User: The target is the arsenical resistance operon trans-acting repressor ArsD from Enterococcus.

Target sequence: MIKLECFILSENFSSNIDFEIFESINNNVFKENYFLIKGESLETHIIFLDEDKKSLVNNRKVQKYYDENDVSVFPLVLLNDEIISRGRFLSSGELADILDIGLSTQQNPELENE

Starting nanobody, numbered sequentially: QVQLVESGGGLVQAGGSLRLSCAASGSIANIFNPGWYRQAPGKQRELVATIIFGKLLLYADSVKGRFTISRDNAKNTVYLQMNSLKPEDTAVYYCRHKKRVGGIDVAYWGQGTQVTVSS

In silico complex, binder last:
């Protein structure tokens, strides 16, 4: 079981291609295809802390950064409750390595809403 | 009604290349999540490569680094470029699309194209 969590502060958040990729893996269509290839489930969460502070109760490491008001460390990315990235989202290559899959992105993606 | 027609299969020597095509026609508005599956004799059909949300390309471990899925929206055609082919790649290859109809995802399949890789 892999759990990936991304903790974000809206005040200094700027969407980019890496975040858009994480949003895509956070969708049931991706998780269904992941299961077909790996035989395992994937758990993902995207958490905007200034909108949903309940998640801090279960994430003491994130709580510490949030209480210290160090906004520069966000976004924080956790793999199975361990921080693996600070101040940036994971690249598609990093996600592919973590998930142990062949994953790449198209240069000119087409609009598919699933 | 969605129709999918695969082409480009055939006989090739190990180490060779083939490019499969899957042309979609009919009621193709809102088709999504195109993919290639394959089925070898006596085996279950398995996912080979798929496109998710028009941008994420996902591959089975046995083909990553050798196969590339792509799409040409102007032609409503999905491709599978197969390089460094091995005898283990011998199978009937099927194209699949999904279409959301009334909140339900419906799968559409082509009739398949044979790929045979000789040693």
């Amino acid at each position: 079981m892999i759990k990936l969590e991304c903790f974000i502060l809206s005040e200094n958040f700027s969407s980019n291609i890496d975040f858009e990729i994480f949003e895509s893996i956070n969708n049931n269509v991706f998780k269904e295809n992941y299961f077909l290839i790996k035989g395992e489930s994937l758990e993902t969460h995207i958490i905007f802390l200034d909108e949903d502070k309940k998640s801090l109760v279960n994430n003491r490491k994130v709580q510490k950064y949030y209480d210290e008001n160090d906004v520069s460390v966000f976004p924080l990315v956790l793999l199975n409750d361990e921080i693996i990235s600070r101040g940036r989202f994971l690249s598609s290559g990093e996600l592919a390595d973590i998930l142990d899959i062949g994953l790449s992105t198209q240069q000119n993606p087409e609009l598919e809403n699933e | 009604q969605v129709q999918l027609v695969e082409s480009g299969g055939g006989l090739v020597q190990a180490g060779g290349s083939l490019r499969l095509s899957c042309a979609a026609s009919g009621s193709i508005a809102n088709i999504f999540n195109p993919g290639w599956y394959r089925q070898a004799p006596g085996k279950q059909r398995e996912l080979v490569a798929t496109i998710i949300f028009g941008k994420l390309l996902l591959y089975a471990d046995s083909v990553k680094g050798r196969f590339t899925i792509s799409r040409d929206n102007a032609k409503n055609t999905v491709y599978l470029q197969m390089n460094s082919l091995k005898p283990e790649d011998t199978a009937v290859y099927y194209c699949r699309h999904k279409k959301r109809v009334g909140g339900i995802d419906v799968a559409y399949w082509g009739q398949g194209t044979q790929v045979t890789v000789s040693s």

Everything said here about structure and binding comes from computational prediction, not measurement.

What does L57G do in the nanobody's CDR2?

Advisor: The mutant is predicted to bind more tightly and becomes the working design. Glycine gives up leucine's contact with target Q106 but keeps the backbone hydrogen bond to S104, in a target strand. Binder I51 now reaches Q106, while L58 and Y59 pick up target F30 and L103. Removing the side chain may let CDR2 settle closer, although binder K98 loses its salt bridge to target E32.

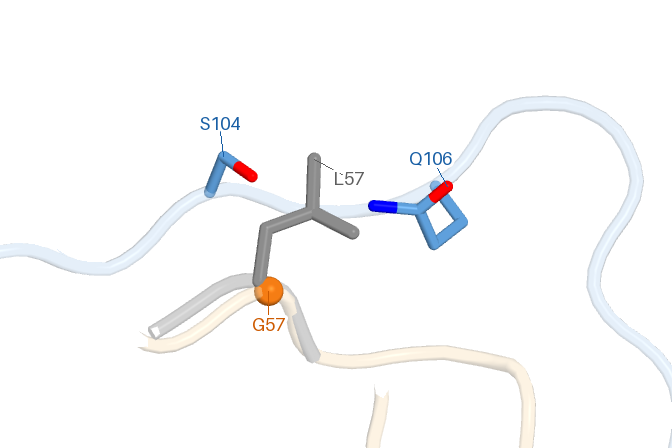
L57G near target S104 and Q106, with the old side chain gray, the new one orange and target residues blue. Dashes in these pictures mark polar contacts in a single prediction; the discussion ignores those that don't recur across predictions.

User: What about F53Y, also in CDR2?

Advisor: Computed binding is essentially unchanged, so F53 stays. Both rings rest against target S24 and N27. Tyrosine adds a hydrogen bond to N27 but loses the contact with target E114 and a backbone hydrogen bond to E112, and these changes may offset each other.

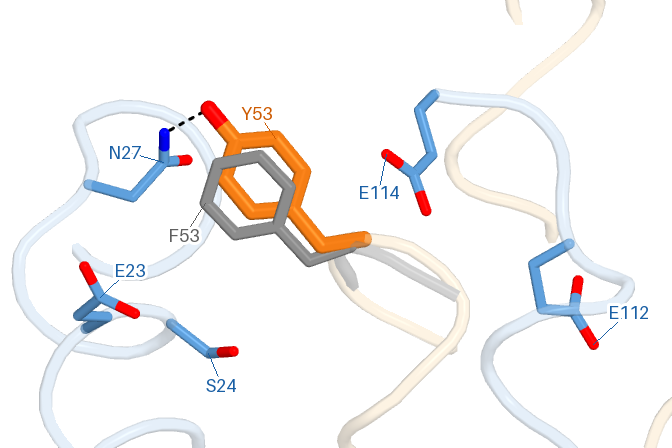
F53Y beside target S24, N27, E112 and E114.

User: How does L58I fare in the same loop?

Advisor: It is predicted to bind far more weakly, and leucine is retained. L58 sits among target F30, N33, I37 and I101, a mostly hydrophobic patch. With isoleucine, the complex cannot be modelled reliably. The two residues are isomers, so shape is the likely issue: isoleucine branches next to the backbone.

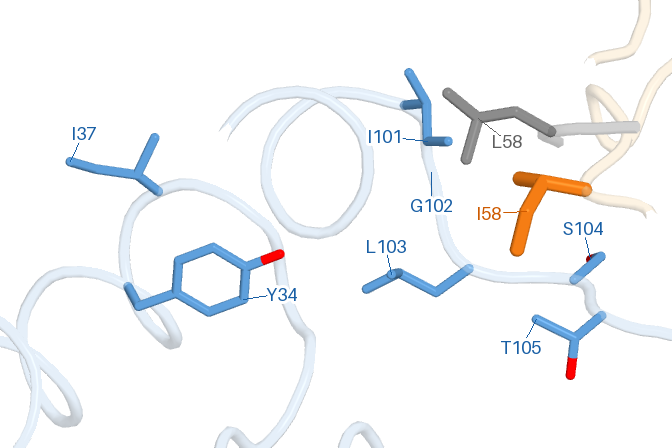
L58I with target Y34, I37, I101 and L103.

User: And I52M in CDR2?

Advisor: This is expected to enhance affinity, and it joins G57 in the working design. Isoleucine touches F30 and N33 on a target helix, and the longer, more flexible methionine reaches V29 as well. Binder F53 also gains contact with F30, though L58 loses target I101. Fuller coverage of the hydrophobic V29 and F30 plausibly explains the gain.

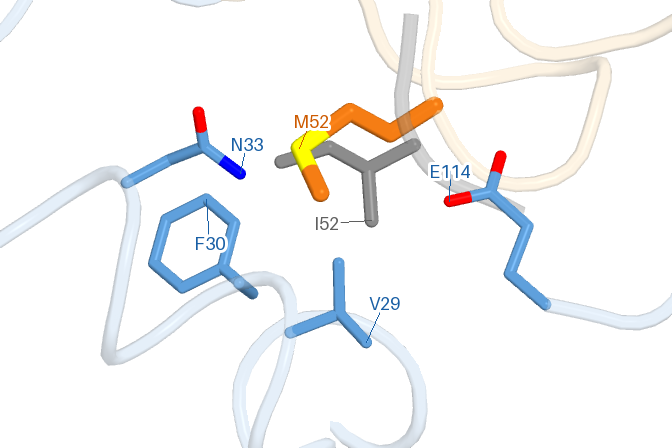
I52M facing target V29, F30 and N33.

User: What happens with I28T in CDR1?

Advisor: The predicted effect is neutral, and the mutation is not kept. Neither isoleucine nor the more polar threonine makes a lasting contact with the target, which fits a position outside the interface.

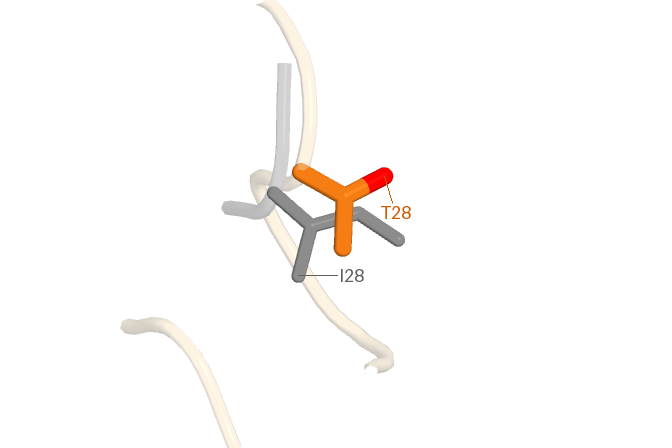
I28T, with no target residue close enough to be drawn.

User: What about N33G, in the binder's CDR1?

Advisor: Computed binding stays about level, so asparagine remains. Binder N33 touches target E114 and makes a backbone hydrogen bond to E112, whereas glycine has no persistent contact. Binder R100 also loses its hydrogen bond to target N113, while F53 gains V29. These particular links to the target's C-terminal tail seem dispensable.

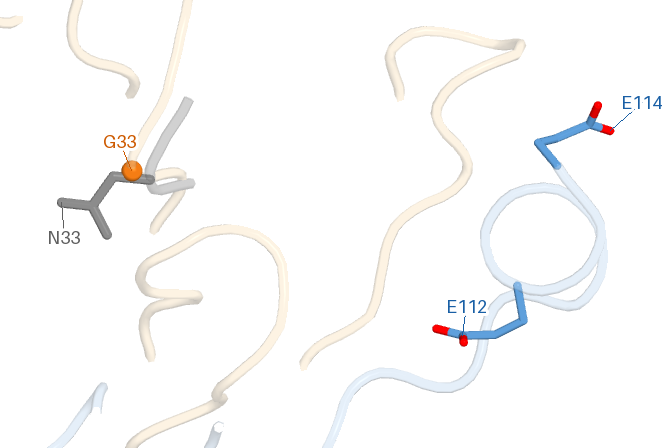
The binder's N33G mutation near target E112 and E114.

User: What does L58S do?

Advisor: It is expected to reduce affinity sharply and is discarded. Leucine lies against target F30, N33 and I37, while the serine mutant has no dependable modelled position on the target. A small polar side chain would probably leave this hydrophobic patch uncovered.

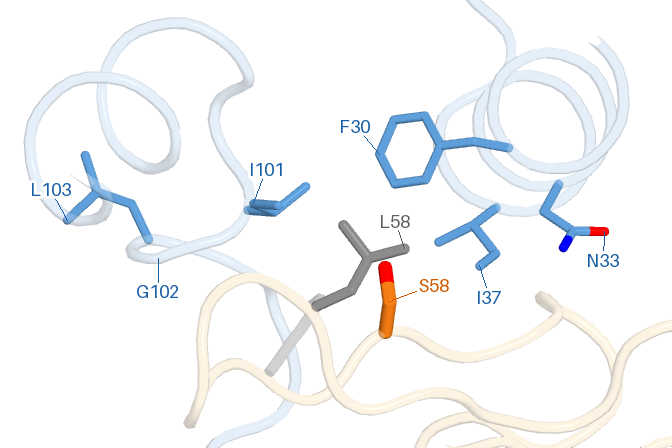
L58S with target F30, N33, I37 and L103.

User: And F53H?

Advisor: Computed binding goes down steeply, so phenylalanine stays. Histidine keeps target S24 and N27 and hydrogen bonds to N27, but it loses F30 and E114. Binder L56 also lets go of target I21. The smaller, more polar ring appears to be a poor replacement now that F53 helps cover F30.

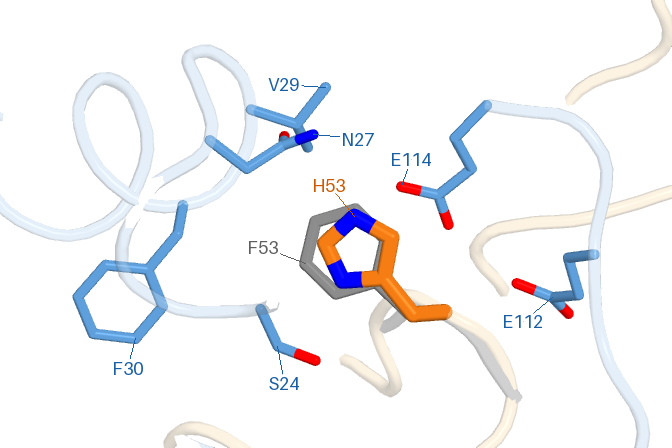
F53H among target S24, N27, F30 and E114.

User: How does K55Q in CDR2 turn out?

Advisor: The mutant is predicted to bind more weakly and is not carried forward. Lysine forms a salt bridge with E20 on a target helix and lies against I21 and P109. Glutamine keeps only the backbone hydrogen bond to target Q106. Losing the charge pair and the contacts along the side chain is the likely cost.

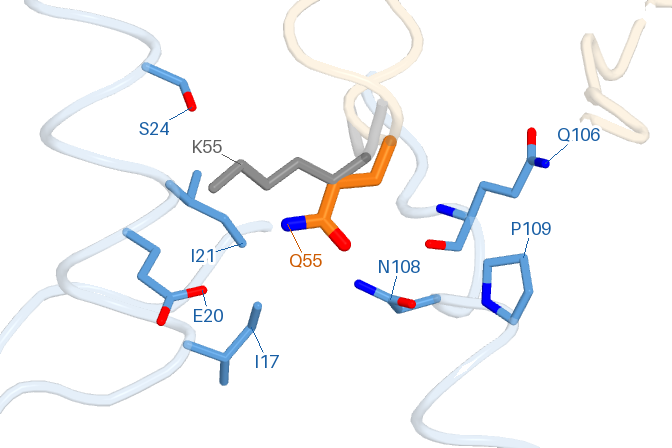
K55Q near target E20, I21, Q106 and P109.

User: What does F53Y do with M52 present?

Advisor: Here the predicted effect is strongly negative, and F53 is retained. Tyrosine hydrogen bonds to target N27 and the backbone of F30, but its ring no longer nestles against F30, and binder L56 loses target I21. Before M52, F53 had no F30 contact to lose, which may be why the same mutation was neutral then. Added hydrogen bonds need not repay lost hydrophobic contact.

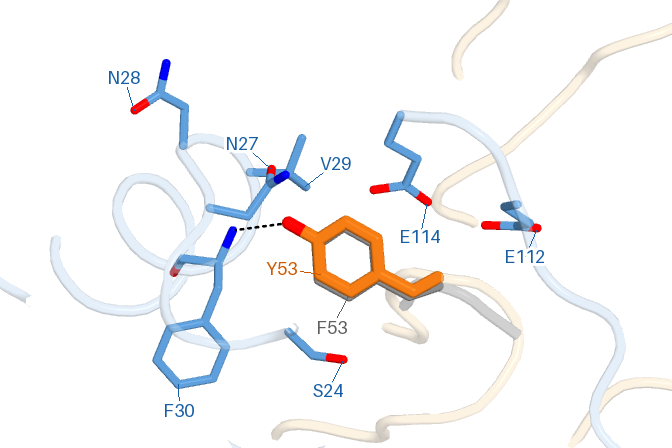
F53Y with target S24, N27, F30 and E114.

User: What about Y59L in CDR2?

Advisor: It is predicted to bind much more weakly, so tyrosine stays. Y59 lies along target G102, L103 and S104, with a backbone hydrogen bond to G102 and another hydrogen bond to S104. No convincing complex is predicted with leucine, which suggests that hydrophobicity alone cannot replace the flat ring and its hydroxyl.

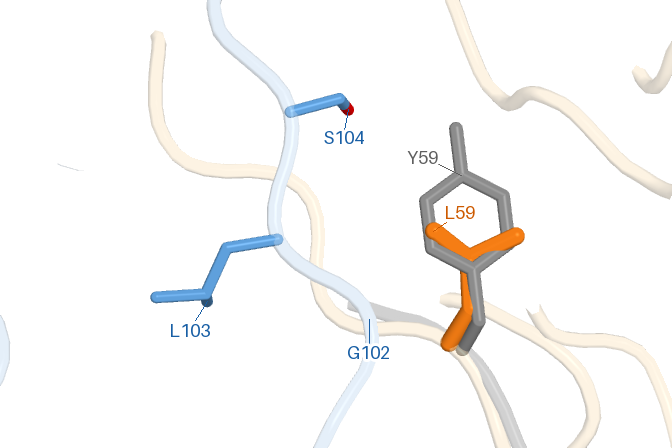
Y59L alongside target G102, L103 and S104.

User: What if G57L puts the original leucine back?

Advisor: Computed binding goes down by a large margin, and glycine is kept. Leucine preserves the backbone hydrogen bond to target S104 and adds a side-chain contact there. However, binder F32 loses target E112 and E114, and binder N33 loses its hydrogen bond to E112. Bulk beside the strand may shift how the nanobody sits, consistent with the earlier benefit of removing it.

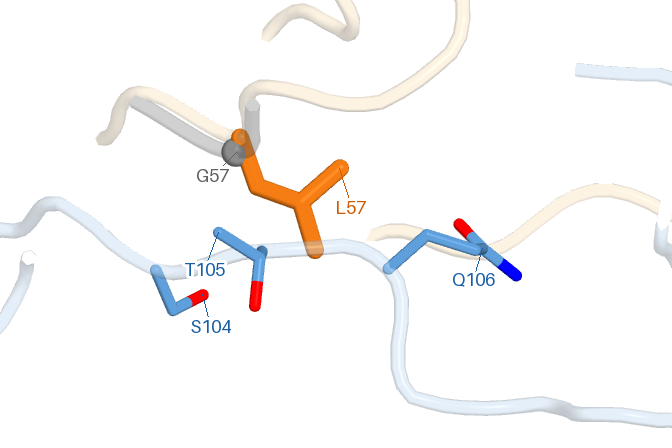
G57L beside target S104, T105 and Q106.

User: And Y59G?

Advisor: This is expected to reduce affinity greatly and is set aside. Glycine removes the ring that covers target G102 through S104, and the binder's placement becomes uncertain. Glycine could still hydrogen bond through its backbone, so this result, like Y59L, points to the tyrosine side chain itself.

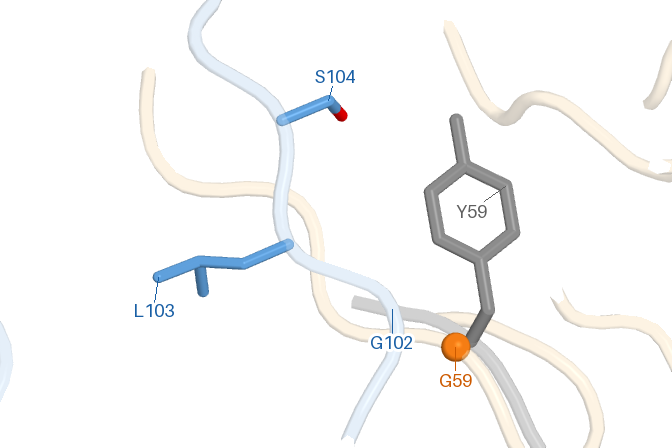
Y59G near target G102, L103 and S104.

User: How about L56N in CDR2?

Advisor: The predicted effect is heavily negative, so leucine remains. L56 touches target I21, F30 and L103, bridging helical residues and the strand. The asparagine mutant yields no trustworthy complex. Its amide is of similar size, but would probably lack hydrogen-bond partners among these nonpolar side chains.

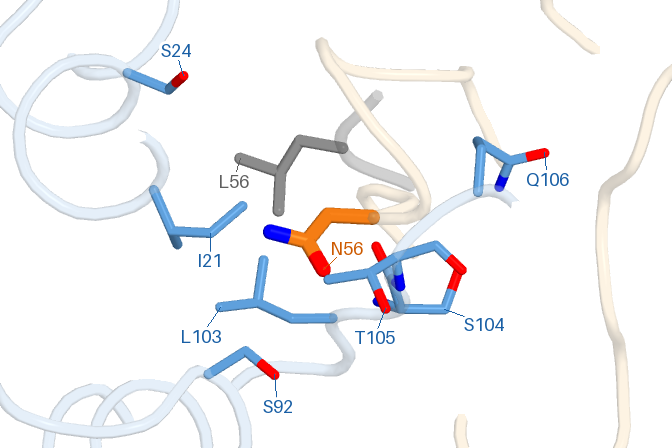
L56N laid onto the earlier design's pose, with target I21, S24, L103 and S104.

User: What does K55R do?

Advisor: The mutant is predicted to bind more tightly, and R55 enters the working design alongside M52 and G57. Arginine keeps the salt bridge to target E20 and the backbone hydrogen bond to Q106, while trading contacts with I21 and P109 for I17, E20 and L111. Binder F53 also gains target V29 and a backbone hydrogen bond with E112. Together with K55Q, this suggests that positive charge matters and that arginine's longer, flat-ended side chain fits better.

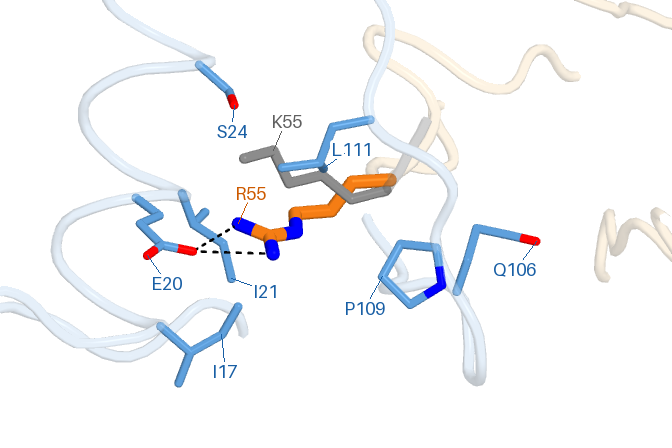
K55R among target I17, E20, Q106 and L111.

User: And L58M?

Advisor: Computed binding goes down, so L58 stays. Methionine keeps target F30, N33 and I37 and extends to Y34, I101 and L103, so its own contacts do not explain the drop. Elsewhere, binder F32 and N33 lose contacts with the target's tail, and binder D61 approaches the similarly charged target D100. The longer side chain may nudge the nanobody out of its preferred position.

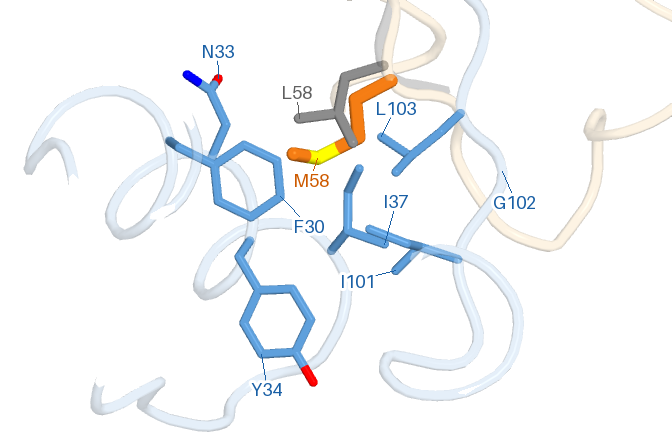
L58M with target F30, N33, Y34, I37, I101 and L103.

User: What happens if M52I restores isoleucine?

Advisor: It is expected to reduce affinity, and methionine is kept. Both residues touch target V29, F30 and N33 in this setting, but with isoleucine, binder F53 loses V29 and F30. Methionine's advantage may therefore lie partly in how it positions its neighbor, in line with F53 gaining F30 when M52 was introduced.

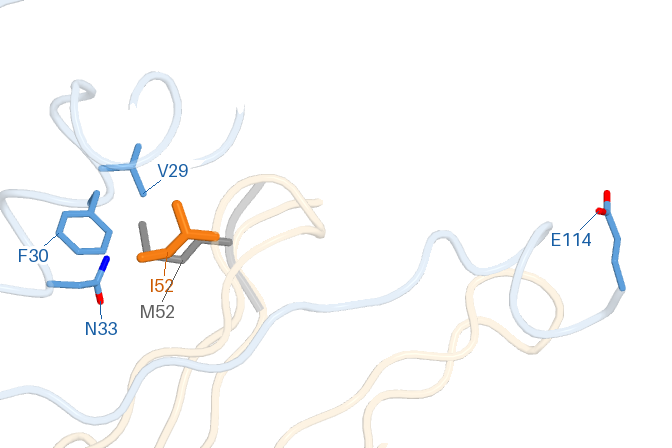
M52I next to target V29, F30 and N33.

User: What about L56V?

Advisor: The mutant is predicted to bind far more weakly and is not adopted. Leucine presses against target F30 and L103, while the shorter valine only grazes I21, S24, L103 and S104. Binder I51 also loses target Q106. Taken with L56N, this implies that the site needs both hydrophobicity and reach.

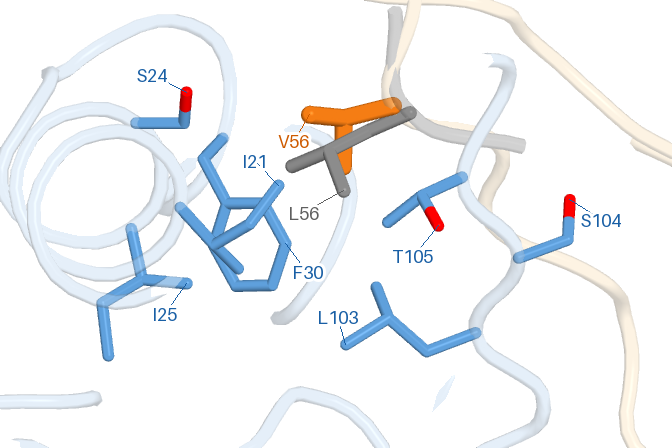
L56V with target I21, S24, F30, L103 and S104.

User: Which design is best overall?

Advisor: The one carrying I52M, K55R and L57G, which is predicted to bind far more tightly than the starting nanobody, with a confidently modelled interface.

Final sequence: QVQLVESGGGLVQAGGSLRLSCAASGSIANIFNPGWYRQAPGKQRELVATIMFGRLGLYADSVKGRFTISRDNAKNTVYLQMNSLKPEDTAVYYCRHKKRVGGIDVAYWGQGTQVTVSS

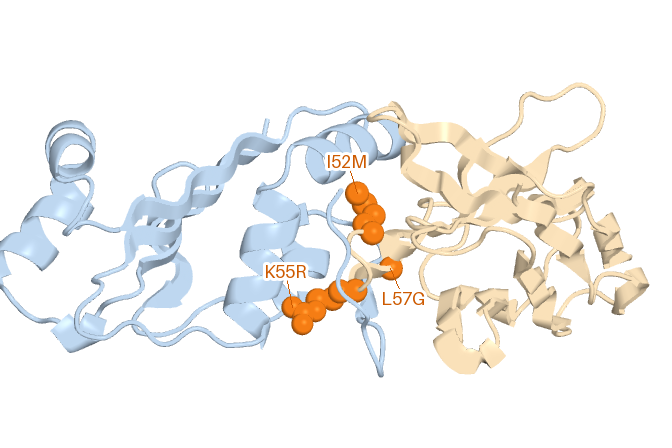
The whole final complex, with the target pale blue, the binder pale orange and side chains that differ from the start as orange spheres.

User: What does this target want from a binder?

Advisor: The predictions favor an interface carried by CDR2, with well-fitted hydrophobic side chains around target F30. That means flexible methionine at binder position 52, phenylalanine at 53, and leucine at both 56, toward target L103, and 58, toward target I37.

They also favor backbone hydrogen bonds from binder positions 55, 57 and 59 to target Q106, S104 and G102, along the strand and its flanking residues. Position 55 does best with a positive charge facing target E20, preferably arginine. Position 57 suits glycine, and 59 calls for tyrosine lying along the strand. In CDR1, the mutations at 28 and 33 make little predicted difference.

The changes to avoid are leucine at 57, loss of the charge at 55 or the ring at 59, more polar rings at 53 once M52 is present, and polar or beta-branched residues at 56 and 58. Even methionine at 58, which touches more of the target, lowers computed binding, so each side chain is best judged by how the whole interface sits around it.